Biochemist: The target is RNA polymerase subunit sigma from Betaproteobacteria, possibly just one domain of it.

Target sequence: MRDRIEPPAPSAAAARDADICALLAAGDLTMAFDLLMRRYERHLHHLCLALLRRPELASEATQDALVRIWRALPSYNTALGAPSTWMYAITRNRCLSLLAKPDLRVESLSDEDVAFQAEQLSNPSETDNTADSQQVLQQLIGQLPDAQQQCLRLFYFEERQVAEVALMLGQPENTVKTHLHRARANLKHQLQQHGLADPALWLGH

Starting antibody Fv: VH: EVQLQESGPSLVKPSQTLSLTCSVTGDSVSSGFWSWIRKFPGNKLEYMGYIIGSGSTNYHPSLKSRISITRDTSKNQYYLQLNSVTTEDTATYYCASFPPDVWGAGTTVTVSS VL: DIVLTQSPATLSVTPGDSVSLSCRASQSIDSDLHWYQQKSHESPRLLIKYASTRESGIPSRFSGSGSGTDFTLSINSVETEDFGMYFCQQDYTATFTFGGGTKLEIK

Computed backbone of the complex, before any changes:
Amino acid sequence: MRDRIEPPAPSAAAARDADICALLAAGDLTMAFDLLMRRYERHLHHLCLALLRRPELASEATQDALVRIWRALPSYNTALGAPSTWMYAITRNRCLSLLAKPDLRVESLSDEDVAFQAEQLSNPSETDNTADSQQVLQQLIGQLPDAQQQCLRLFYFEERQVAEVALMLGQPENTVKTHLHRARANLKHQLQQHGLADPALWLGH
Amino acid sequence: EVQLQESGPSLVKPSQTLSLTCSVTGDSVSSGFWSWIRKFPGNKLEYMGYIIGSGSTNYHPSLKSRISITRDTSKNQYYLQLNSVTTEDTATYYCASFPPDVWGAGTTVTVSS
Amino acid sequence: DIVLTQSPATLSVTPGDSVSLSCRASQSIDSDLHWYQQKSHESPRLLIKYASTRESGIPSRFSGSGSGTDFTLSINSVETEDFGMYFCQQDYTATFTFGGGTKLEIK
């Protein structure tokens, strides 16, 4: 058994949100909210669109979530996970509440329409895709079933732990692991058809 | 101390555009939520919409086709624009923080020929 | 839209009376209901947030109760400064709505 004295490294999500965490700890809730929105608002909209499949409902749920996040910020603490993880959970719960209403019947876009629209709205960074292989990878990810795509994006590109992904998507950890396994298998098959079977390329390291 | 003050015309003709300004002191319009609310004759209140720090807006559905809320962070102001007004838009217009715990004094706008 | 129905529309009372004002929501809004007071020539003033939490500086004679669809603002021993309009407001959805108001007036 190796030395257990050293504390574990913070998750990638916690490191990415470190500036927001500092604002929250200083009591600068308004500035923290502003930074959360600039960084994650489009991601929240993408989540709502993927779950609700109708742009009008997704926009409504996104706004409902923003209000709830704002009201709940004074109660945030690190036991709730990274601020972005906590914010995703609030948003997901709002979307599921809308789906549970007995008088709400959702006419969904096709899976392809949702994936296409979500890909256009949900790019988590402003990083330019300067390589053709990265463009192909993003297109192939966008064609995955919704659950597989969401799990893969959160785990590999946002570097979330399985427990965080489970919380954010409201699924059991074993279900998340199953989705990741299937997503990897599907992508490996399709990358081989494009001559891009390097695991480092599609795993994001 | 946060203070809000409305300014703009008190009389607007039907079919024209109503434009109001909220000047904010003691806080920045680039963060948080900033609202427009109106009170009709007969004491009915309507929440018209808000703008947040990212620039995102949300509007009451009945107004969505003709309302716009914008801001100018360099002047620390935010604005209401309501197109194609009718006499039914006659009201006292308030700017407010969110939750609405700090309100401007209100400005009465009459829509009349 | 979530419709908030306030009753009665007008409540005439003598100072010292205790009163209750009703707000009913068209759907459950949990406890996301807030109460405002507006006196003549003044801007609205927040009294109660989240159905039952009194705002700082609001006298203890004001209290709120309820959850779901039925909410009540209670004023124990009305004072002359309490006359005016009372509004409920919900923020359960981002399309915020107000009730039609209750006028509290001297008998």

Structural biologist: All the structures and binding effects here are computed estimates that experiments would have to confirm.

Biochemist: Numbering each chain sequentially, would heavy-chain F98G + light-chain Y50R change how the antibody binds?

Structural biologist: Yes, it is predicted to bind more strongly. Heavy-chain Phe98 rests against target Val67 and Trp70, and light-chain Tyr50 grazes target Arg71, yet neither new residue makes a lasting contact. Target Arg71 also loses a salt bridge and a hydrogen bond, while heavy-chain Ile52 gains packing against target Phe33 and Met37. Perhaps the antibody settles differently, but neither replacement can be credited alone. This becomes the working design.

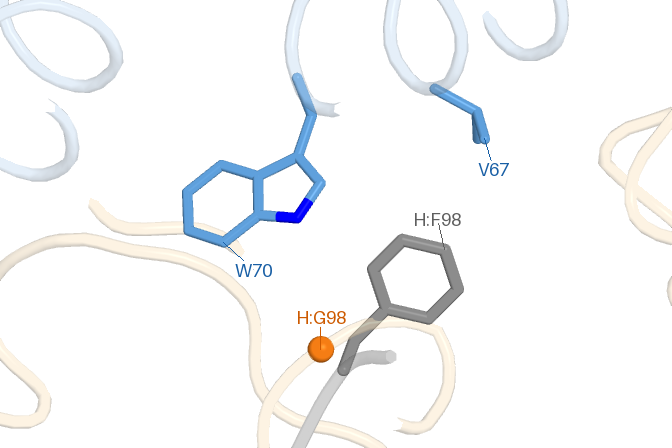
Heavy-chain F98G near target Val67 and Trp70, with the old side chain gray, the new residue orange and the target blue. Each close-up shows one of several predicted models, with close polar atoms joined by dashes; a bond that most other predictions lack is treated as absent in the text.

Biochemist: What does heavy-chain G53H + light-chain D91Y do to affinity?

Structural biologist: It lowers predicted affinity sharply. Heavy-chain Gly53 lies just beside target Asp34 and Arg38, while light-chain Asp91 forms a salt bridge with target Arg71. The variant has no reliable bound structure, so crowding and loss of that charge pair are only plausible explanations.

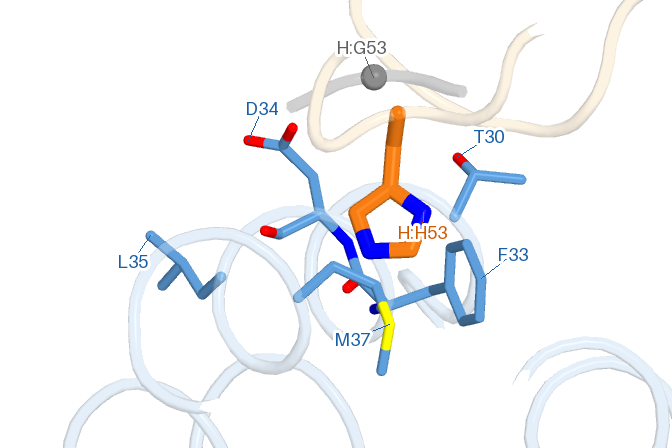
Heavy-chain G53H, overlaid on the earlier pose, near target Phe33, Asp34 and Met37.

Biochemist: Would heavy-chain Y50Q + light-chain F96H count as affinity maturation?

Structural biologist: No, modelled affinity erodes badly. Heavy-chain Tyr50 hydrogen-bonds to target Gln63, and light-chain Phe96 lies against target Val67. The new contacts are uncertain, but glutamine may lack tyrosine's reach, and polar histidine may suit valine poorly.

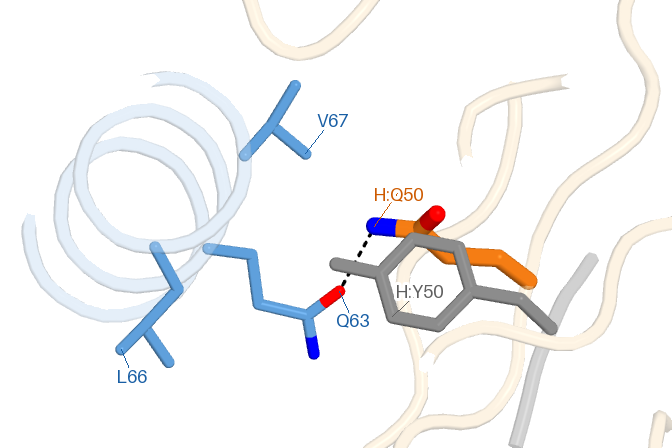
Heavy-chain Y50Q with target Gln63, Leu66 and Val67.

Biochemist: Would heavy-chain S54W bind any differently from the working design?

Structural biologist: Yes, far more weakly, by prediction. The small serine fits against target Met37 and Arg38. The variant cannot be placed with confidence, possibly because there is no room for an indole ring.

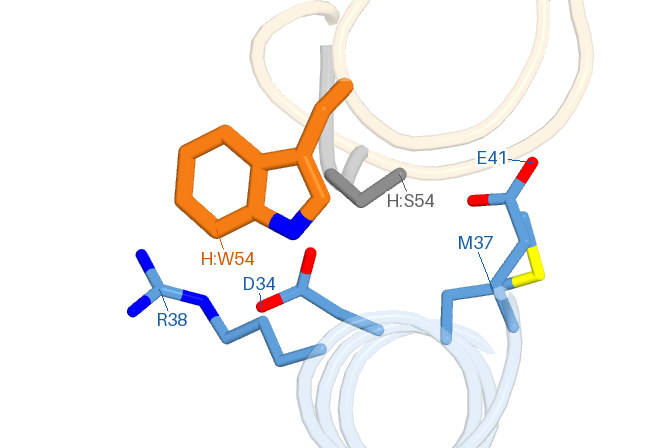
Heavy-chain S54W with target Asp34, Met37, Arg38 and Glu41.

Biochemist: How does heavy-chain N58S affect affinity?

Structural biologist: Computed affinity falls steeply, although serine touches target Gln63 just as asparagine does. Light-chain Ala94 shifts its packing from target Gln63 to Glu60, and light-chain Tyr92 gains a backbone hydrogen bond to target Arg94. These changes don't explain so large a loss.

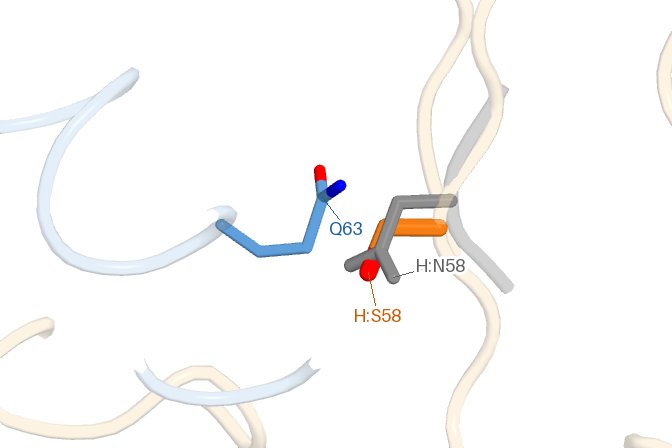
Heavy-chain N58S beside target Gln63.

Biochemist: Is heavy-chain P99L an affinity-maturing replacement?

Structural biologist: Yes, predicted affinity improves. In CDR-H3, proline contacts target Trp70 and Arg71, with a backbone hydrogen bond to the latter. Leucine instead lies against target Val67 and Trp70. Elsewhere, heavy-chain Ile52 leaves target Phe33, and light-chain Tyr92 loses a hydrogen bond to target Arg94. Better coverage of the hydrophobic patch probably outweighs those losses. Leucine joins the working design.

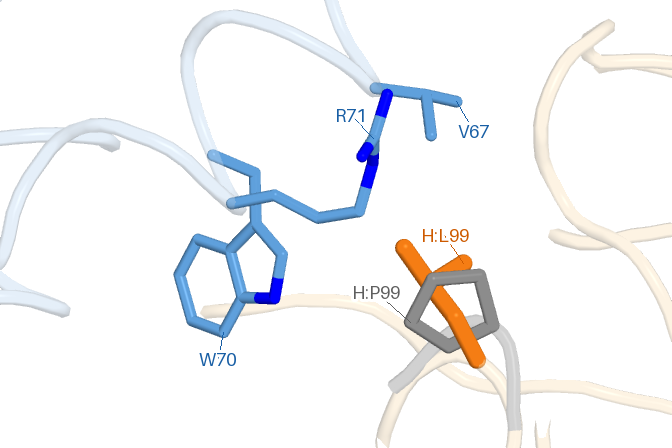
Heavy-chain P99L with target Val67, Trp70 and Arg71.

Biochemist: Would heavy-chain F33I + I52V alter binding?

Structural biologist: Yes, it is expected to be much weaker. Heavy-chain Phe33 nestles against target Phe33 and Trp70, and heavy-chain Ile52 against target Met37. No dependable pose emerges, but shrinking both side chains could leave gaps over this nonpolar surface.

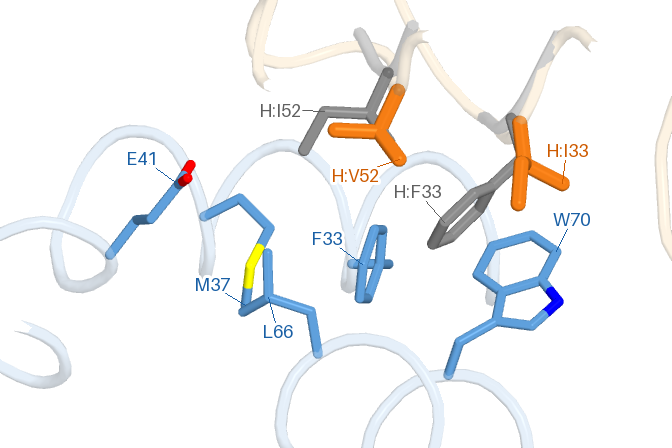
Heavy-chain F33I + I52V, overlaid on the earlier pose, near target Phe33, Met37 and Trp70.

Biochemist: What does heavy-chain I52P do to affinity?

Structural biologist: It greatly lowers the computed affinity. Isoleucine offers target Met37 a hydrophobic partner. Proline might lose that fit or distort CDR-H2, though its placement is unresolved.

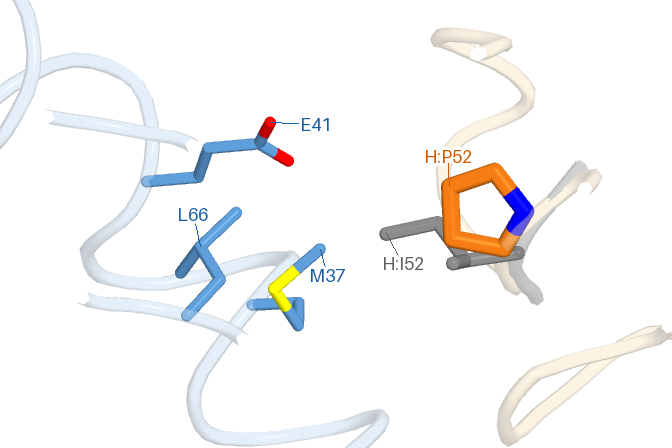
Heavy-chain I52P with target Met37, Glu41 and Leu66.

Biochemist: Would heavy-chain S56E + light-chain D32N mature affinity?

Structural biologist: No, predicted affinity drops severely. Heavy-chain Ser56 hydrogen-bonds to target Glu41, whereas light-chain Asp32 has no stable contact in the working design. Repulsion between the two glutamates is a reasonable suspect, but the variant's pose is uncertain and the replacements aren't separated.

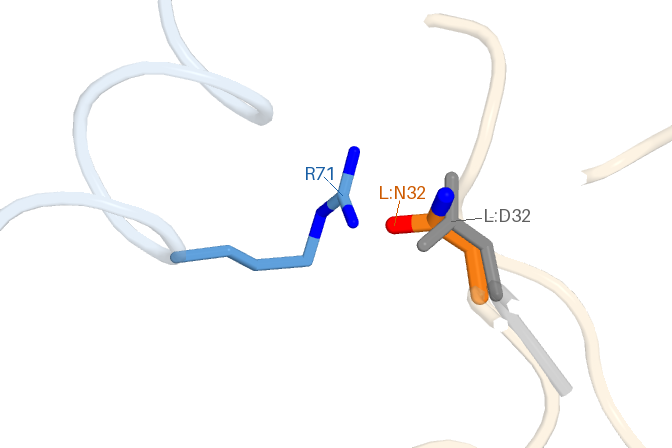
Light-chain D32N, overlaid on the earlier pose, near target Arg71.

Biochemist: Does heavy-chain F33A + light-chain D91W bind any differently?

Structural biologist: Yes, far more weakly in the predictions, with no convincing bound arrangement. Alanine removes the ring that meets target Phe33 and Trp70. Tryptophan puts neutral bulk where aspartate touches target Val67 and pairs with target Arg71. Either could be costly.

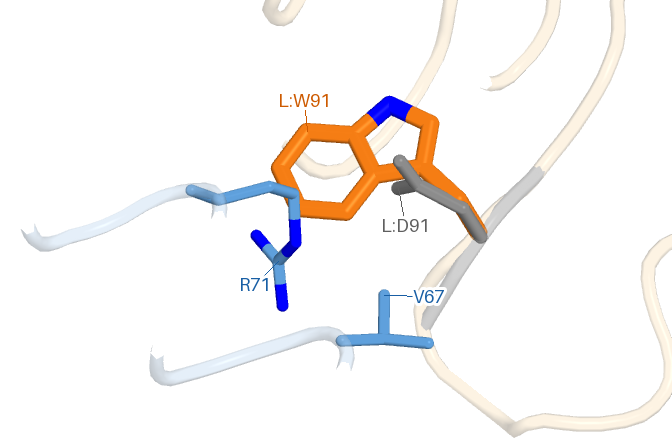
Light-chain D91W, overlaid on the earlier pose, near target Val67 and Arg71.

Biochemist: What happens to affinity with heavy-chain S31N + N58Q?

Structural biologist: It is predicted to fall a long way. Heavy-chain Ser31 touches target Thr30 and hydrogen-bonds to target Asp34, while heavy-chain Asn58 meets target Gln63. Both replacements stay polar but are longer, so size may matter, though there is no trustworthy pose to check.

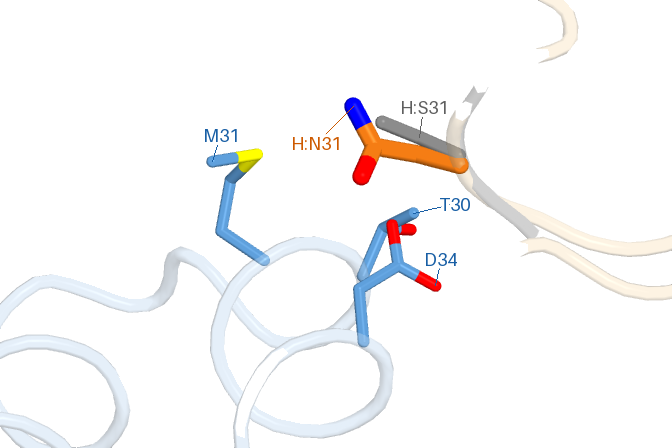
Heavy-chain S31N, overlaid on the earlier pose, near target Thr30, Met31 and Asp34.

Biochemist: Would you call heavy-chain T57L affinity-maturing?

Structural biologist: No, modelled affinity stays flat. Both threonine and leucine only brush target Gln63, so this side chain probably contributes little. The working design keeps threonine.

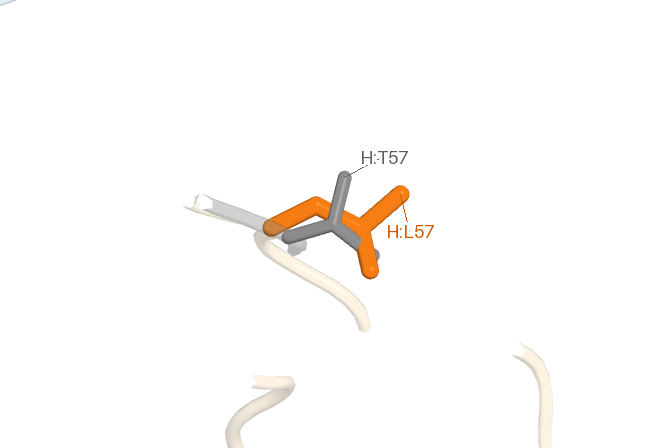
Heavy-chain T57L, with no target residue close enough to draw.

Biochemist: Would light-chain D91S change binding?

Structural biologist: Yes, predicted binding is much weaker. Aspartate sits against target Val67 and forms the salt bridge with target Arg71, which neutral serine cannot do. The new pose is unclear, but the tyrosine and tryptophan variants lose the same charge, which suggests that it matters.

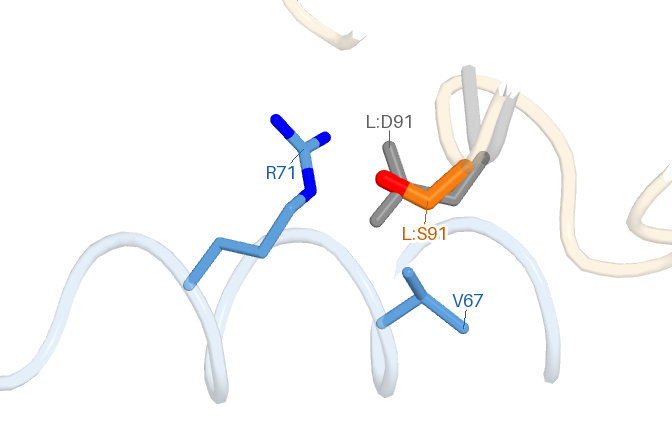
Light-chain D91S, overlaid on the earlier pose, near target Val67 and Arg71.

Biochemist: What does heavy-chain P100F do to affinity?

Structural biologist: It raises the predicted affinity. Neither proline nor phenylalanine touches the target consistently, so direct contacts don't explain the gain. An effect on the shape of CDR-H3 is possible. Phenylalanine enters the working design.

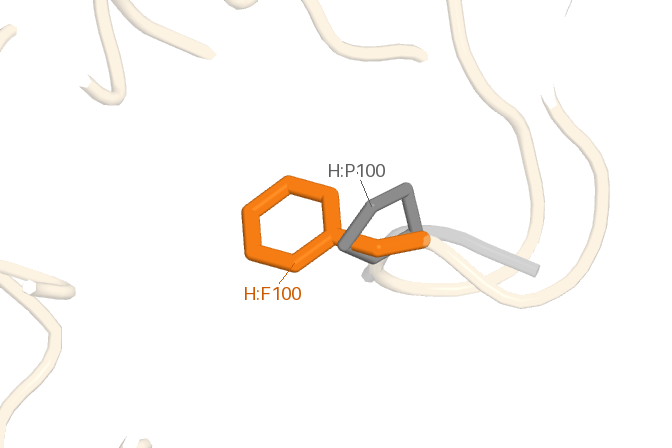
Heavy-chain P100F, with no target residue near enough to show.

Biochemist: Does heavy-chain N58E mature affinity?

Structural biologist: No, it erodes computed affinity heavily. Glutamate still meets target Gln63, but heavy-chain Ser31 and Gly32 lose their hydrogen bonds to target Asp34, and heavy-chain Leu99 loses a contact with target Arg71. Heavy-chain Ser31 gains packing against target Thr30, and light-chain Asp32 a salt bridge to target Arg68, apparently without compensating. Taken with the serine and glutamine variants, this suggests a preference for asparagine's particular length and neutral amide.

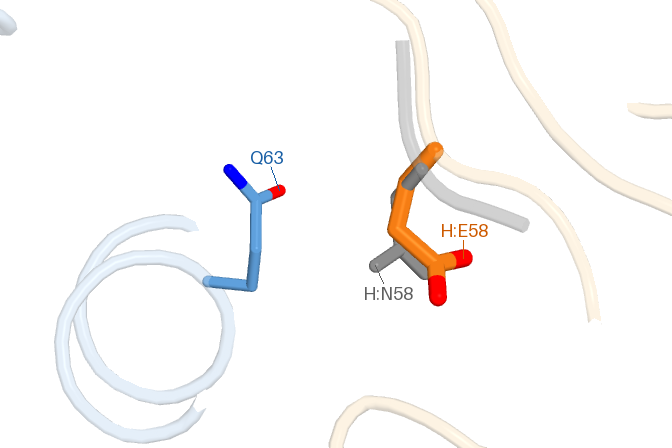
Heavy-chain N58E beside target Gln63.

Biochemist: Would heavy-chain D101N bind differently from the working design?

Structural biologist: No, predicted binding is essentially unchanged. Aspartate only skims target Arg71, and asparagine makes no persistent contact, so this charge seems dispensable. The replacement isn't carried forward.

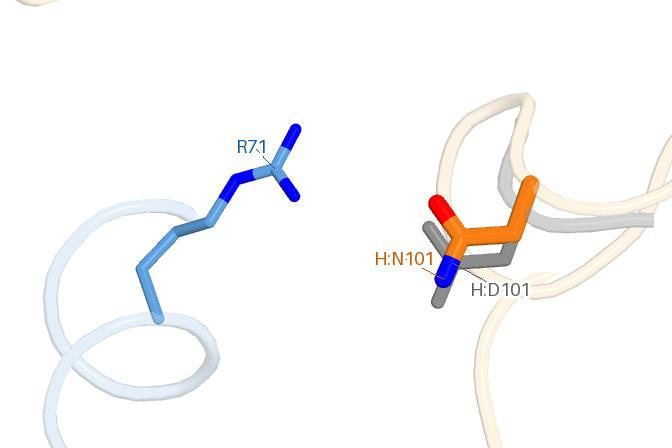
Heavy-chain D101N near target Arg71.

Biochemist: How does light-chain Y92M affect affinity?

Structural biologist: Modelled affinity holds steady. Both residues make a backbone hydrogen bond to target Arg68, which presumably doesn't depend on the aromatic ring. Tyrosine stays.

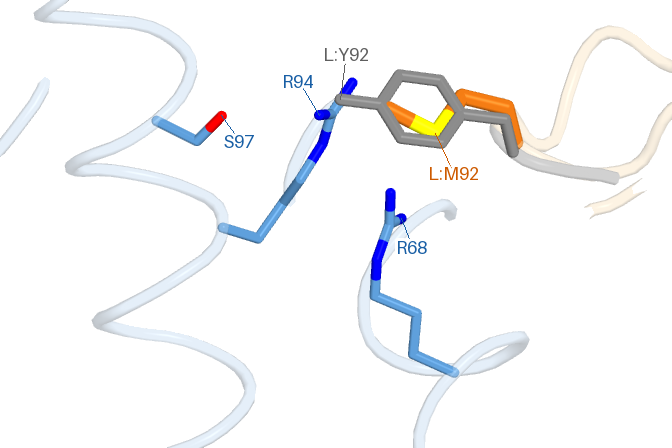
Light-chain Y92M with target Arg68, Arg94 and Ser97.

Biochemist: Which design comes out best overall?

Structural biologist: The one carrying heavy-chain F98G + P99L + P100F and light-chain Y50R. It is predicted to bind far better than the starting antibody, and its interface is modelled with confidence.

Final sequence: VH: EVQLQESGPSLVKPSQTLSLTCSVTGDSVSSGFWSWIRKFPGNKLEYMGYIIGSGSTNYHPSLKSRISITRDTSKNQYYLQLNSVTTEDTATYYCASGLFDVWGAGTTVTVSS VL: DIVLTQSPATLSVTPGDSVSLSCRASQSIDSDLHWYQQKSHESPRLLIKRASTRESGIPSRFSGSGSGTDFTLSINSVETEDFGMYFCQQDYTATFTFGGGTKLEIK

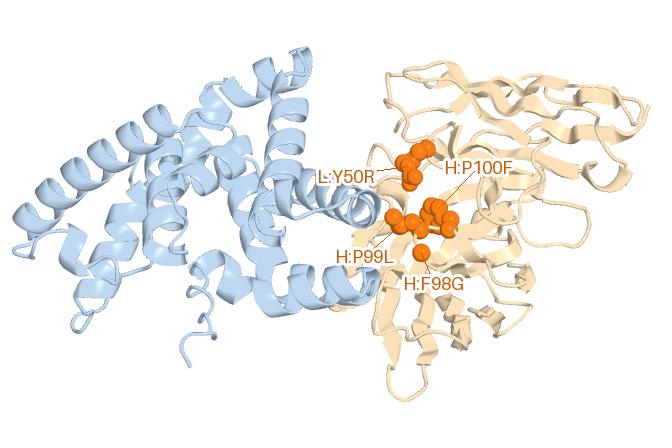
The whole final complex, with the target pale blue, the antibody pale orange and the side chains that differ from the start as orange spheres.

Biochemist: So what does this target want from a binder?

Structural biologist: The predictions favor hydrophobic coverage of its helices. Aromatic heavy-chain Phe33 meets target Phe33 and Trp70, aliphatic heavy-chain Ile52 meets target Met37, and heavy-chain Leu99 covers target Val67 and Trp70, with light-chain Phe96 also against that valine.

Around this patch, they favor closely fitted polar groups: acidic light-chain Asp91 for target Arg71, heavy-chain Tyr50 and Asn58 for target Gln63, small heavy-chain Ser54 and Ser56 for target Glu41, and heavy-chain Ser31 for target Asp34. Heavy-chain Gly32 and Gly53 and light-chain Tyr92 and Ala94 add backbone hydrogen bonds. Some of these preferences rest only on paired replacements or modelled contacts, and are less certain.

The predictions argue against bulk at heavy-chain 54, proline at heavy-chain 52, replacing heavy-chain Asn58, neutralizing light-chain Asp91, and probably putting an acid opposite target Glu41. Heavy-chain 57 and 101 and light-chain 92 tolerate the replacements tried. Positions without steady contacts can still matter, since the predictions favor phenylalanine over proline at heavy-chain 100.